# Tuning an antibody Fv against polynucleotide kinase

Our target is polynucleotide kinase from Phyllobacteriaceae, with this sequence: MSGWIGVDFDRTLAVYNGWKGYNHLGEPIMPMVDRIKRWLANGVEVRIFTARWCDVENRQTLQTLMHAWLAKLDIPPLKITNEKDFDTIEIWDDIAVGVEPNTGQCRMGPTGRPLW

Our starting Fv, numbered sequentially along each chain: VH: EVQLQESGPSLVKPSQTLSLTCSVTGDTSDIHYYSWIRKFPGNKLEYMGYIINSGVTYYHPSLKSRISITRDTSKNQHYLQLSSVTTEDTATYYCANDGFDYWGEGTLVTVSA VL: DIVLTQSPATLSVTPGDSVSLSCRASQSVDDNLHWYQQKSHESPRLLIKYADYLHSGIPSRFSGSGSGTDFTLSINSVETEDFGMYFCQQNEDEPWTFGGGTKLEIK

Every structure and every change in binding we discuss is a computer prediction, with no laboratory measurement behind it.

## 1. VH D98G + VL Y50D

We begin with VH D98G + VL Y50D, which is predicted to impair binding severely. In the starting design, D98 in CDR-H3 hydrogen-bonds to target T61, while Y50 in CDR-L2 rests against target R59 and bonds to the Q60 backbone. The candidate gives up a polar side chain and a ring, and can no longer be placed reliably. Either loss could be responsible, and the starting design remains the current lead.

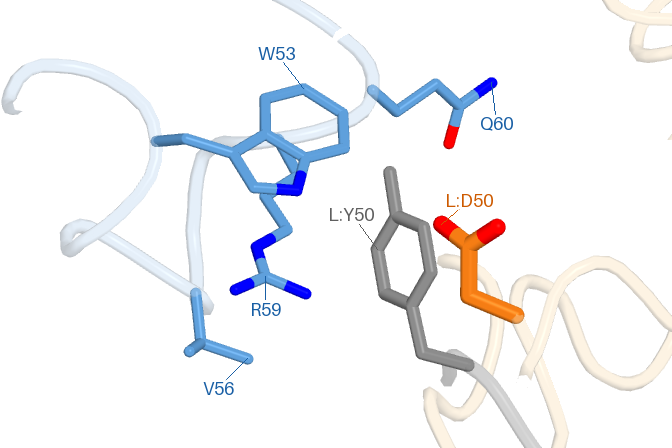
VL Y50D near target W53, V56, R59 and Q60, with the old side chain gray, the new one orange and target residues blue. These views use one predicted model apiece and draw its polar contacts as dashes; the text goes by what most predictions agree on, which may be fewer bonds.

## 2. VH H32L

VH H32L is also predicted to impair binding sharply, and we drop it. This CDR-H1 histidine nestles among target Y22, N23, T61 and L65. With leucine, no dependable complex emerges. Perhaps a branched, purely hydrophobic side chain fits poorly in this partly polar site.

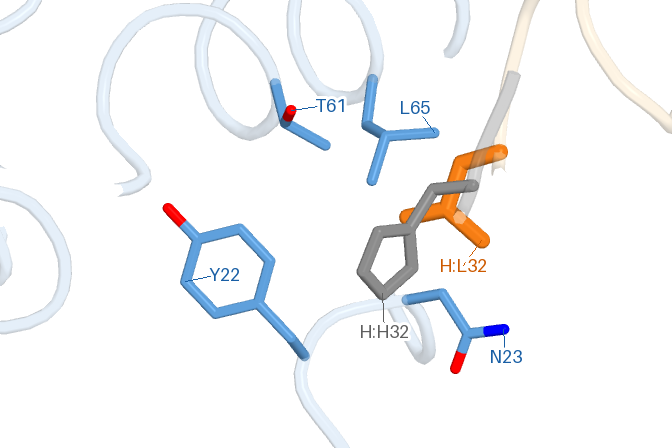
VH H32L beside target Y22, N23, T61 and L65.

## 3. VL N32Y

With VL N32Y, binding is predicted to improve. The CDR-L1 asparagine only grazes target Q63, whereas tyrosine lies against it and reaches the target I80 backbone with a hydrogen bond. VL Y50 also gains bonds to target Q63 and the R59 backbone, though VL E92 loses its salt bridge to target K79. The larger side chain seems to fill spare room, and this becomes the current lead.

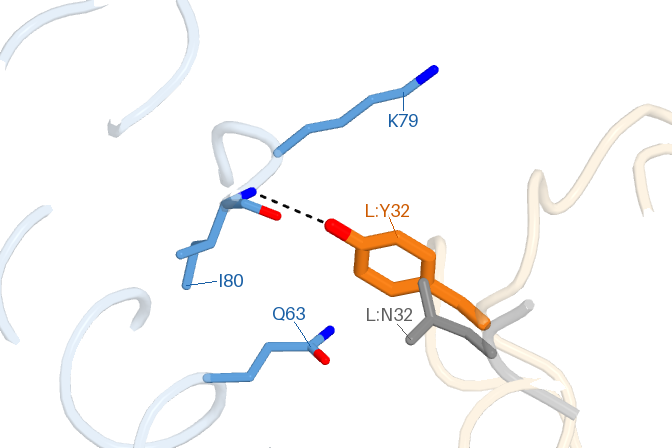
VL N32Y with target Q63, K79 and I80.

## 4. VL Y50P

Next comes VL Y50P, predicted to impair binding drastically. Look at what this tyrosine now does: it leans on target W53, R59 and Q60, and hydrogen-bonds to the R59 and Q60 backbones and to Q63. Proline has neither aromatic face nor hydroxyl, and may distort the loop. The binding geometry becomes uncertain, so we keep tyrosine.

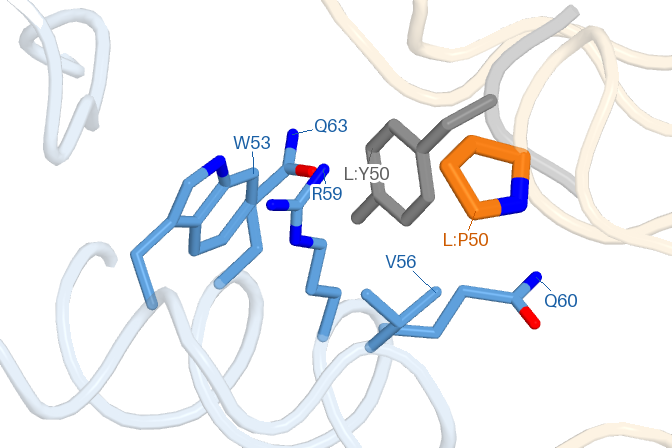
VL Y50P, laid onto the earlier design's pose, near target W53, V56, R59, Q60 and Q63.

## 5. VH H32N + VL Y32K

The pair VH H32N + VL Y32K is predicted to impair binding, and is set aside. The asparagine adds hydrogen bonds to target N23 but loses touch with Y22. The lysine only skims target Q63 and lacks the bond to I80, while VL Y50 and N91 each lose a bond to Q63. Those losses may outweigh the gains, but we cannot separate the two substitutions.

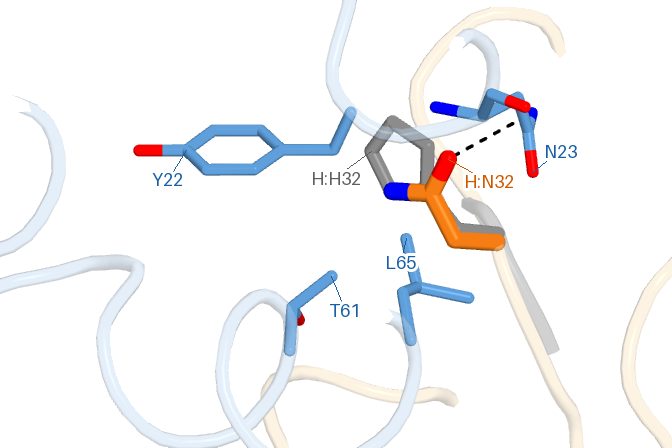
VH H32N among target Y22, N23, T61 and L65.

## 6. VH H32V

What about VH H32V? It is predicted to impair binding, though less than leucine does. Valine still meets target N23, T61 and L65 but misses Y22, and VL W96 loses its contact with target T64. New contacts elsewhere, such as VH F100 against target Q60, apparently fail to compensate. Histidine stays.

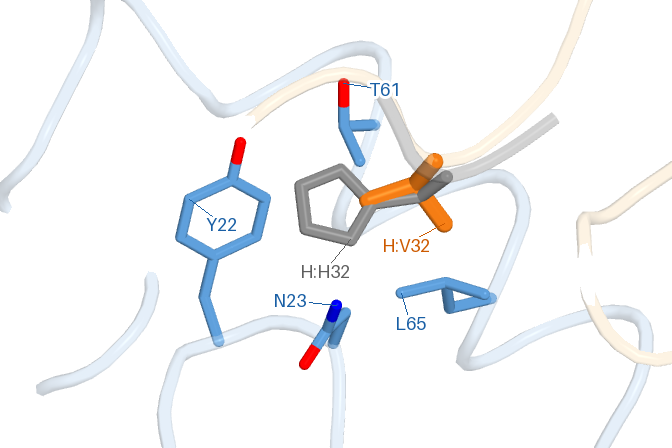
VH H32V next to target Y22, N23, T61 and L65.

## 7. VH N53T

VH N53T leaves predicted binding essentially unchanged. In CDR-H2, both asparagine and threonine hydrogen-bond to target N23, so either small polar side chain seems adequate. With nothing gained, the current lead keeps asparagine.

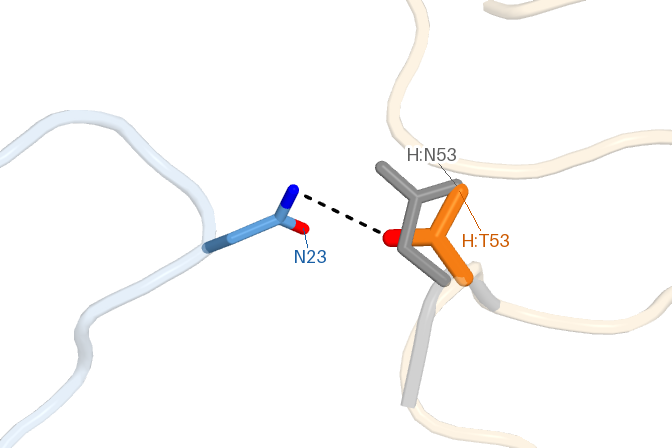
VH N53T beside target N23.

## 8. VH Y33H

For VH Y33H, the prediction is a large impairment of binding. The CDR-H1 tyrosine both presses against target T64 and hydrogen-bonds to it. Histidine is aromatic and polar too, yet it yields no trustworthy complex. Its shorter reach probably cannot reproduce both interactions, and tyrosine is retained.

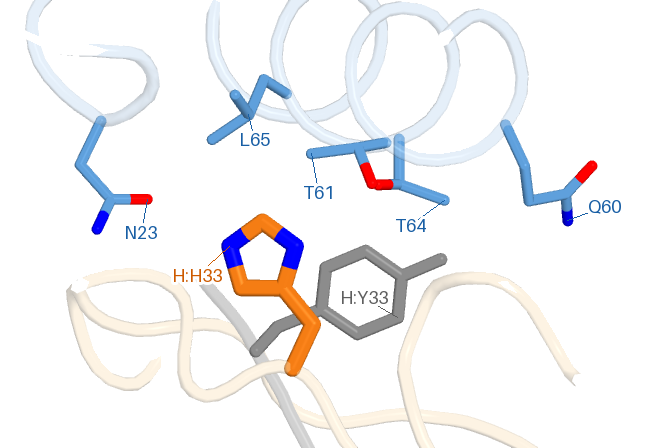
VH Y33H with target N23, Q60, T61, T64 and L65.

## 9. VH I31P + VL L54Y

Combining VH I31P + VL L54Y is predicted to impair binding, so neither is adopted. Both sit at the rim. Isoleucine in CDR-H1 brushes target N23, and proline makes no lasting contact. In CDR-L2, leucine and tyrosine alike only graze target E57. VH H32 even gains a hydrogen bond to target Y22, so the contacts do not explain this result.

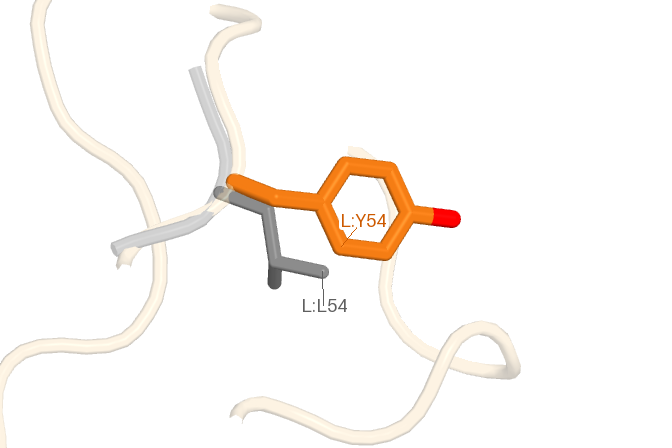
VL L54Y, with no target residue close enough to be drawn.

## 10. VL K49Q + N91L

Now VL K49Q + N91L, where binding is predicted to be heavily impaired. The framework lysine forms a salt bridge with target E57 and bonds to its backbone, while N91 in CDR-L3 hydrogen-bonds to target Q63. The candidate removes a positive charge and a side-chain amide, and has no reliable placement. Either could matter, and both original residues stay.

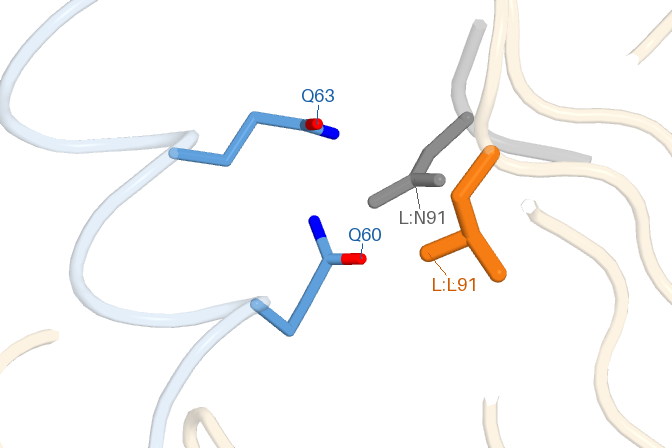
VL N91L near target Q60 and Q63.

## 11. VH H32Y

VH H32Y makes little difference to predicted binding, and the current lead stands. Tyrosine keeps the contacts with target N23, T61 and L65 and loses Y22. Notice that valine has that same set yet fares worse, so losing Y22 is an unlikely explanation. Across leucine, valine and tyrosine, the better inference is that this site prefers a flat ring with some polarity.

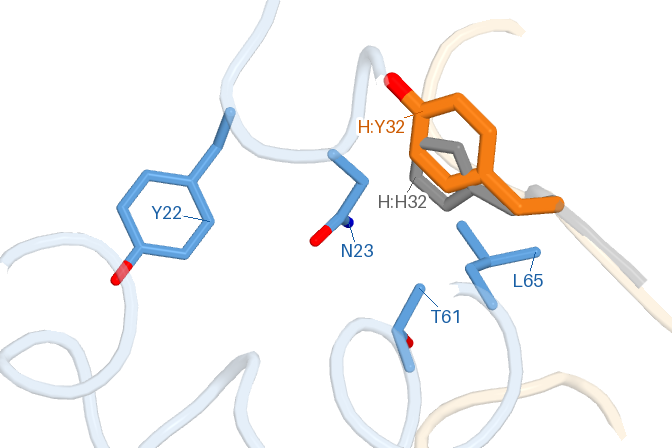
VH H32Y amid target Y22, N23, T61 and L65.

## 12. VL V29I + K49R

Together, VL V29I + K49R are predicted to improve binding, and both enter the current lead. Position 29 in CDR-L1 makes no persistent target contact with either residue. Arginine keeps the salt bridge to target E57 and gives up the backbone bond, but it now lies along V56 and E57 and hydrogen-bonds to Q60.

Elsewhere, the VL S56 backbone gains a bond to target E57, while VL Y32 loses its bond to target I80 and VL N91 loses one to target Q63. The contacts point toward arginine, though this candidate alone cannot assign the credit.

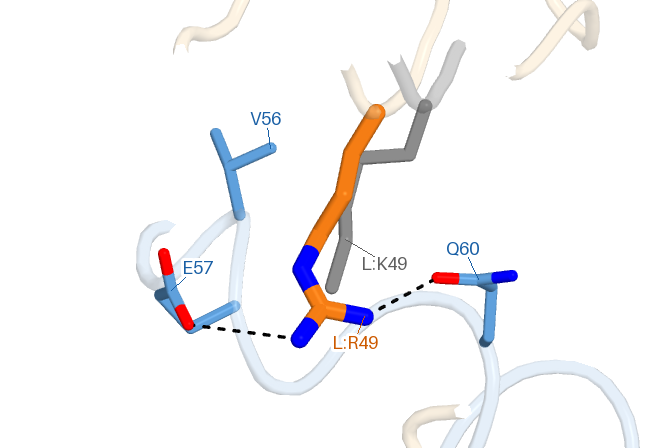
VL K49R with target V56, E57 and Q60.

## 13. VL R49K

The reversal, VL R49K, is predicted to impair binding. Lysine still pairs with target E57 and touches V56, but lacks the bond to Q60. The bonds from VL Y32 and N91 return without rescuing it. Because VL I29 is held constant, this isolates a benefit from arginine, which we keep. Its broad guanidinium group plausibly serves E57 and Q60 at once.

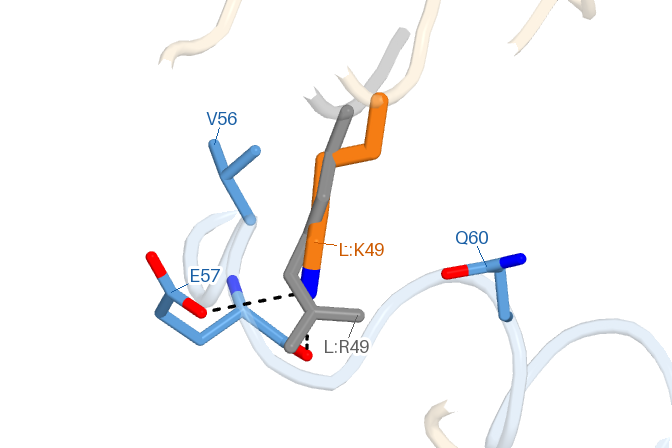
VL R49K against target V56, E57 and Q60.

## 14. VH S54D

VH S54D is predicted to improve binding. The CDR-H2 serine has no stable partner on the target, whereas aspartate forms a salt bridge with target K72. An idle position now supplies a complementary charge, which likely accounts for the gain. We carry this forward as the current lead.

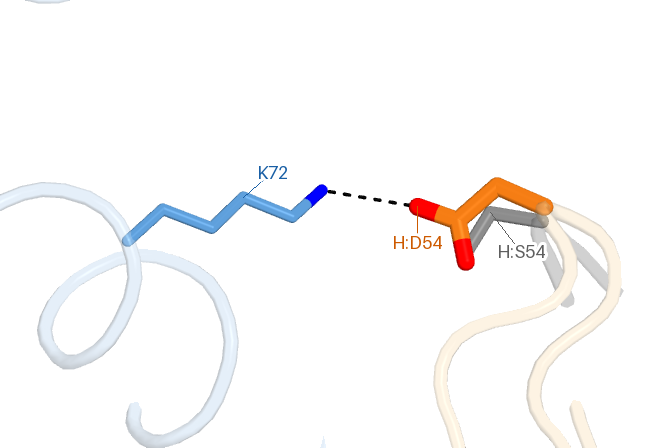
VH S54D beside target K72.

## 15. VH D98E

Lengthening a side chain with VH D98E is predicted to impair binding greatly. Aspartate sits against target T61 and hydrogen-bonds to it, while glutamate holds no consistent target contact. The charge is identical, so the extra methylene probably misplaces the carboxylate. We keep aspartate, and learn that a conservative substitution can be costly.

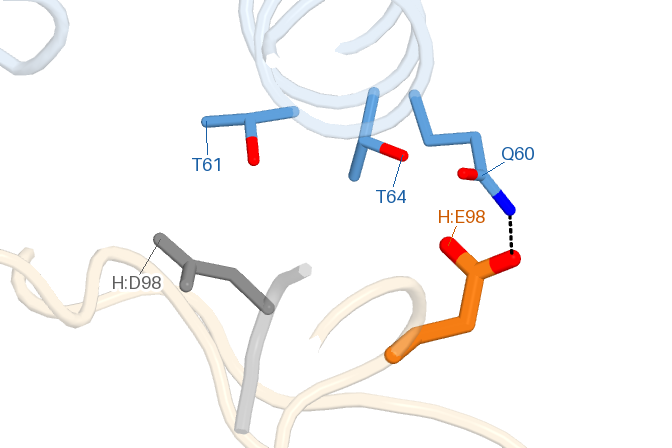
VH D98E near target Q60, T61 and T64.

## 16. VH I52L + VL Y32N

With VH I52L + VL Y32N, predicted binding holds about level, and neither is taken up. Leucine in CDR-H2 meets target L65 as isoleucine does. The asparagine trades tyrosine's surface contact with target Q63 for a hydrogen bond to it. The two substitutions could each be neutral, or they could cancel.

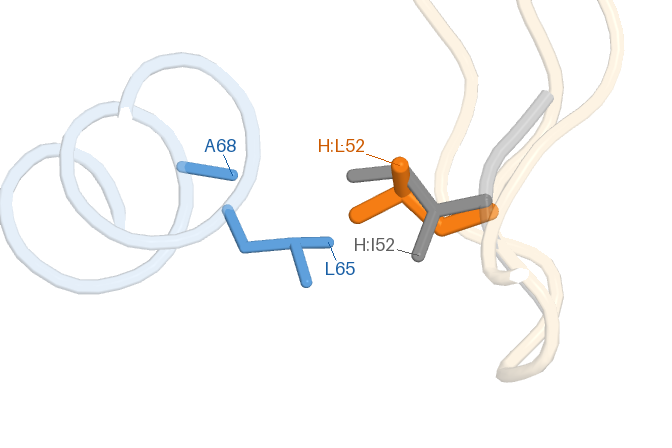
VH I52L with target L65 and A68.

## 17. VL L54R + E94W

VL L54R + E94W is predicted to impair binding, leaving the current lead in place. Arginine, like leucine, only brushes target E57 and forms no salt bridge. At position 94 in CDR-L3, neither glutamate nor tryptophan engages the target consistently. The contacts offer no explanation for the decline.

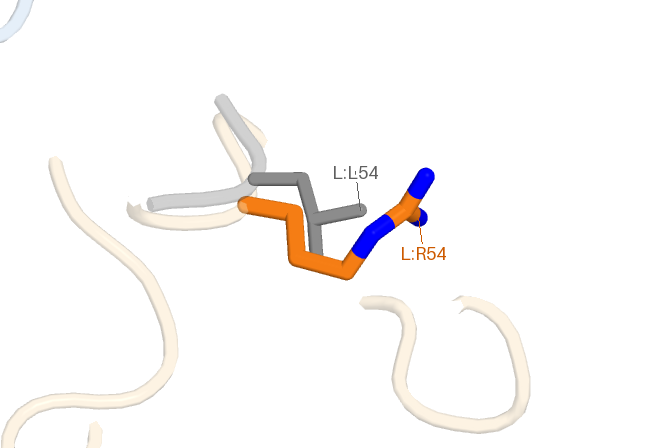
VL L54R, with no target residue near enough to show.

## 18. VH I52L

On its own, VH I52L has no appreciable effect on predicted binding, so isoleucine stays. Both hydrophobic side chains rest against target L65. This suggests VL Y32N is also roughly neutral in candidate 16. Tyrosine's early advantage may have faded as the interface changed and its bond to target I80 disappeared.

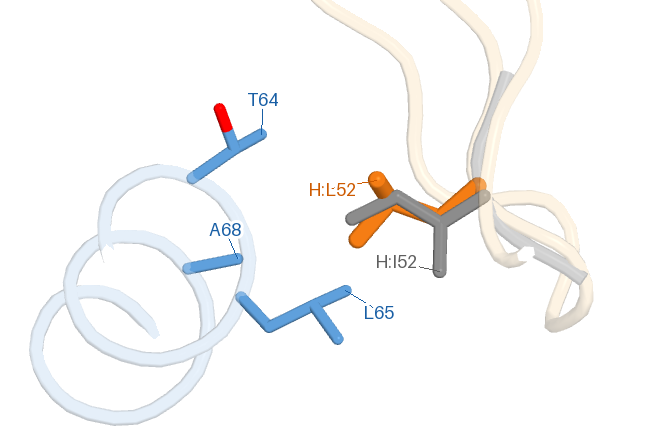
VH I52L alongside target T64, L65 and A68.

## What this target wants

The best design overall is candidate 14, carrying VH S54D and VL V29I + N32Y + K49R. It is predicted to bind far better than the starting Fv, with a confidently modelled interface.

Here is its sequence: VH: EVQLQESGPSLVKPSQTLSLTCSVTGDTSDIHYYSWIRKFPGNKLEYMGYIINDGVTYYHPSLKSRISITRDTSKNQHYLQLSSVTTEDTATYYCANDGFDYWGEGTLVTVSA VL: DIVLTQSPATLSVTPGDSVSLSCRASQSIDDYLHWYQQKSHESPRLLIRYADYLHSGIPSRFSGSGSGTDFTLSINSVETEDFGMYFCQQNEDEPWTFGGGTKLEIK

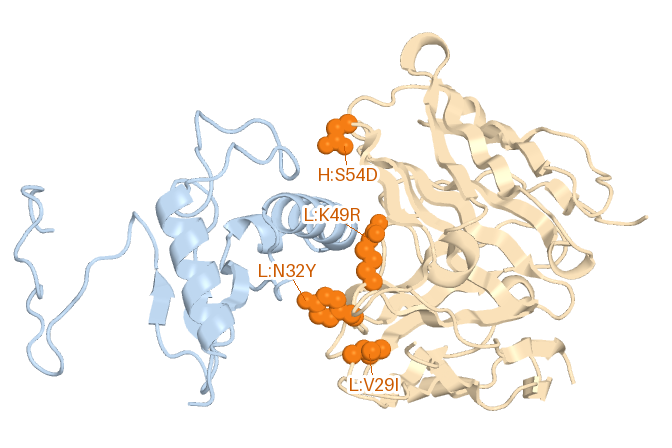
The whole final complex, with the target pale blue, the binder pale orange and side chains that differ from the start as orange spheres.

So what do the predictions favor? First, they favor close-fitting partners along the target's helical surface. That means tyrosine at VL 50 against target W53, R59, Q60 and Q63, tyrosine at VH 33 against target T64, and aspartate at VH 98 for target T61. At VH 32, histidine or tyrosine suits the site between target N23, T61 and L65.

Second, they favor complementary charges: arginine at VL 49 for target E57 and nearby Q60, and aspartate at VH 54 for target K72. VL D30 also retains its salt bridge with target K79, although no candidate tests it.

There is some latitude. VH 52 accepts isoleucine or leucine, and VH 53 accepts asparagine or threonine. Tyrosine at VL 32 helps early, but asparagine appears comparable later.

Finally, the predictions argue against leucine or valine at VH 32, histidine at VH 33, glutamate at VH 98 and proline at VL 50. They also discourage removing the VL 49 charge and VL 91 amide together, and the paired rim substitutions that add bulk without finding a partner. On this target, shape and reach appear to matter as much as chemical class.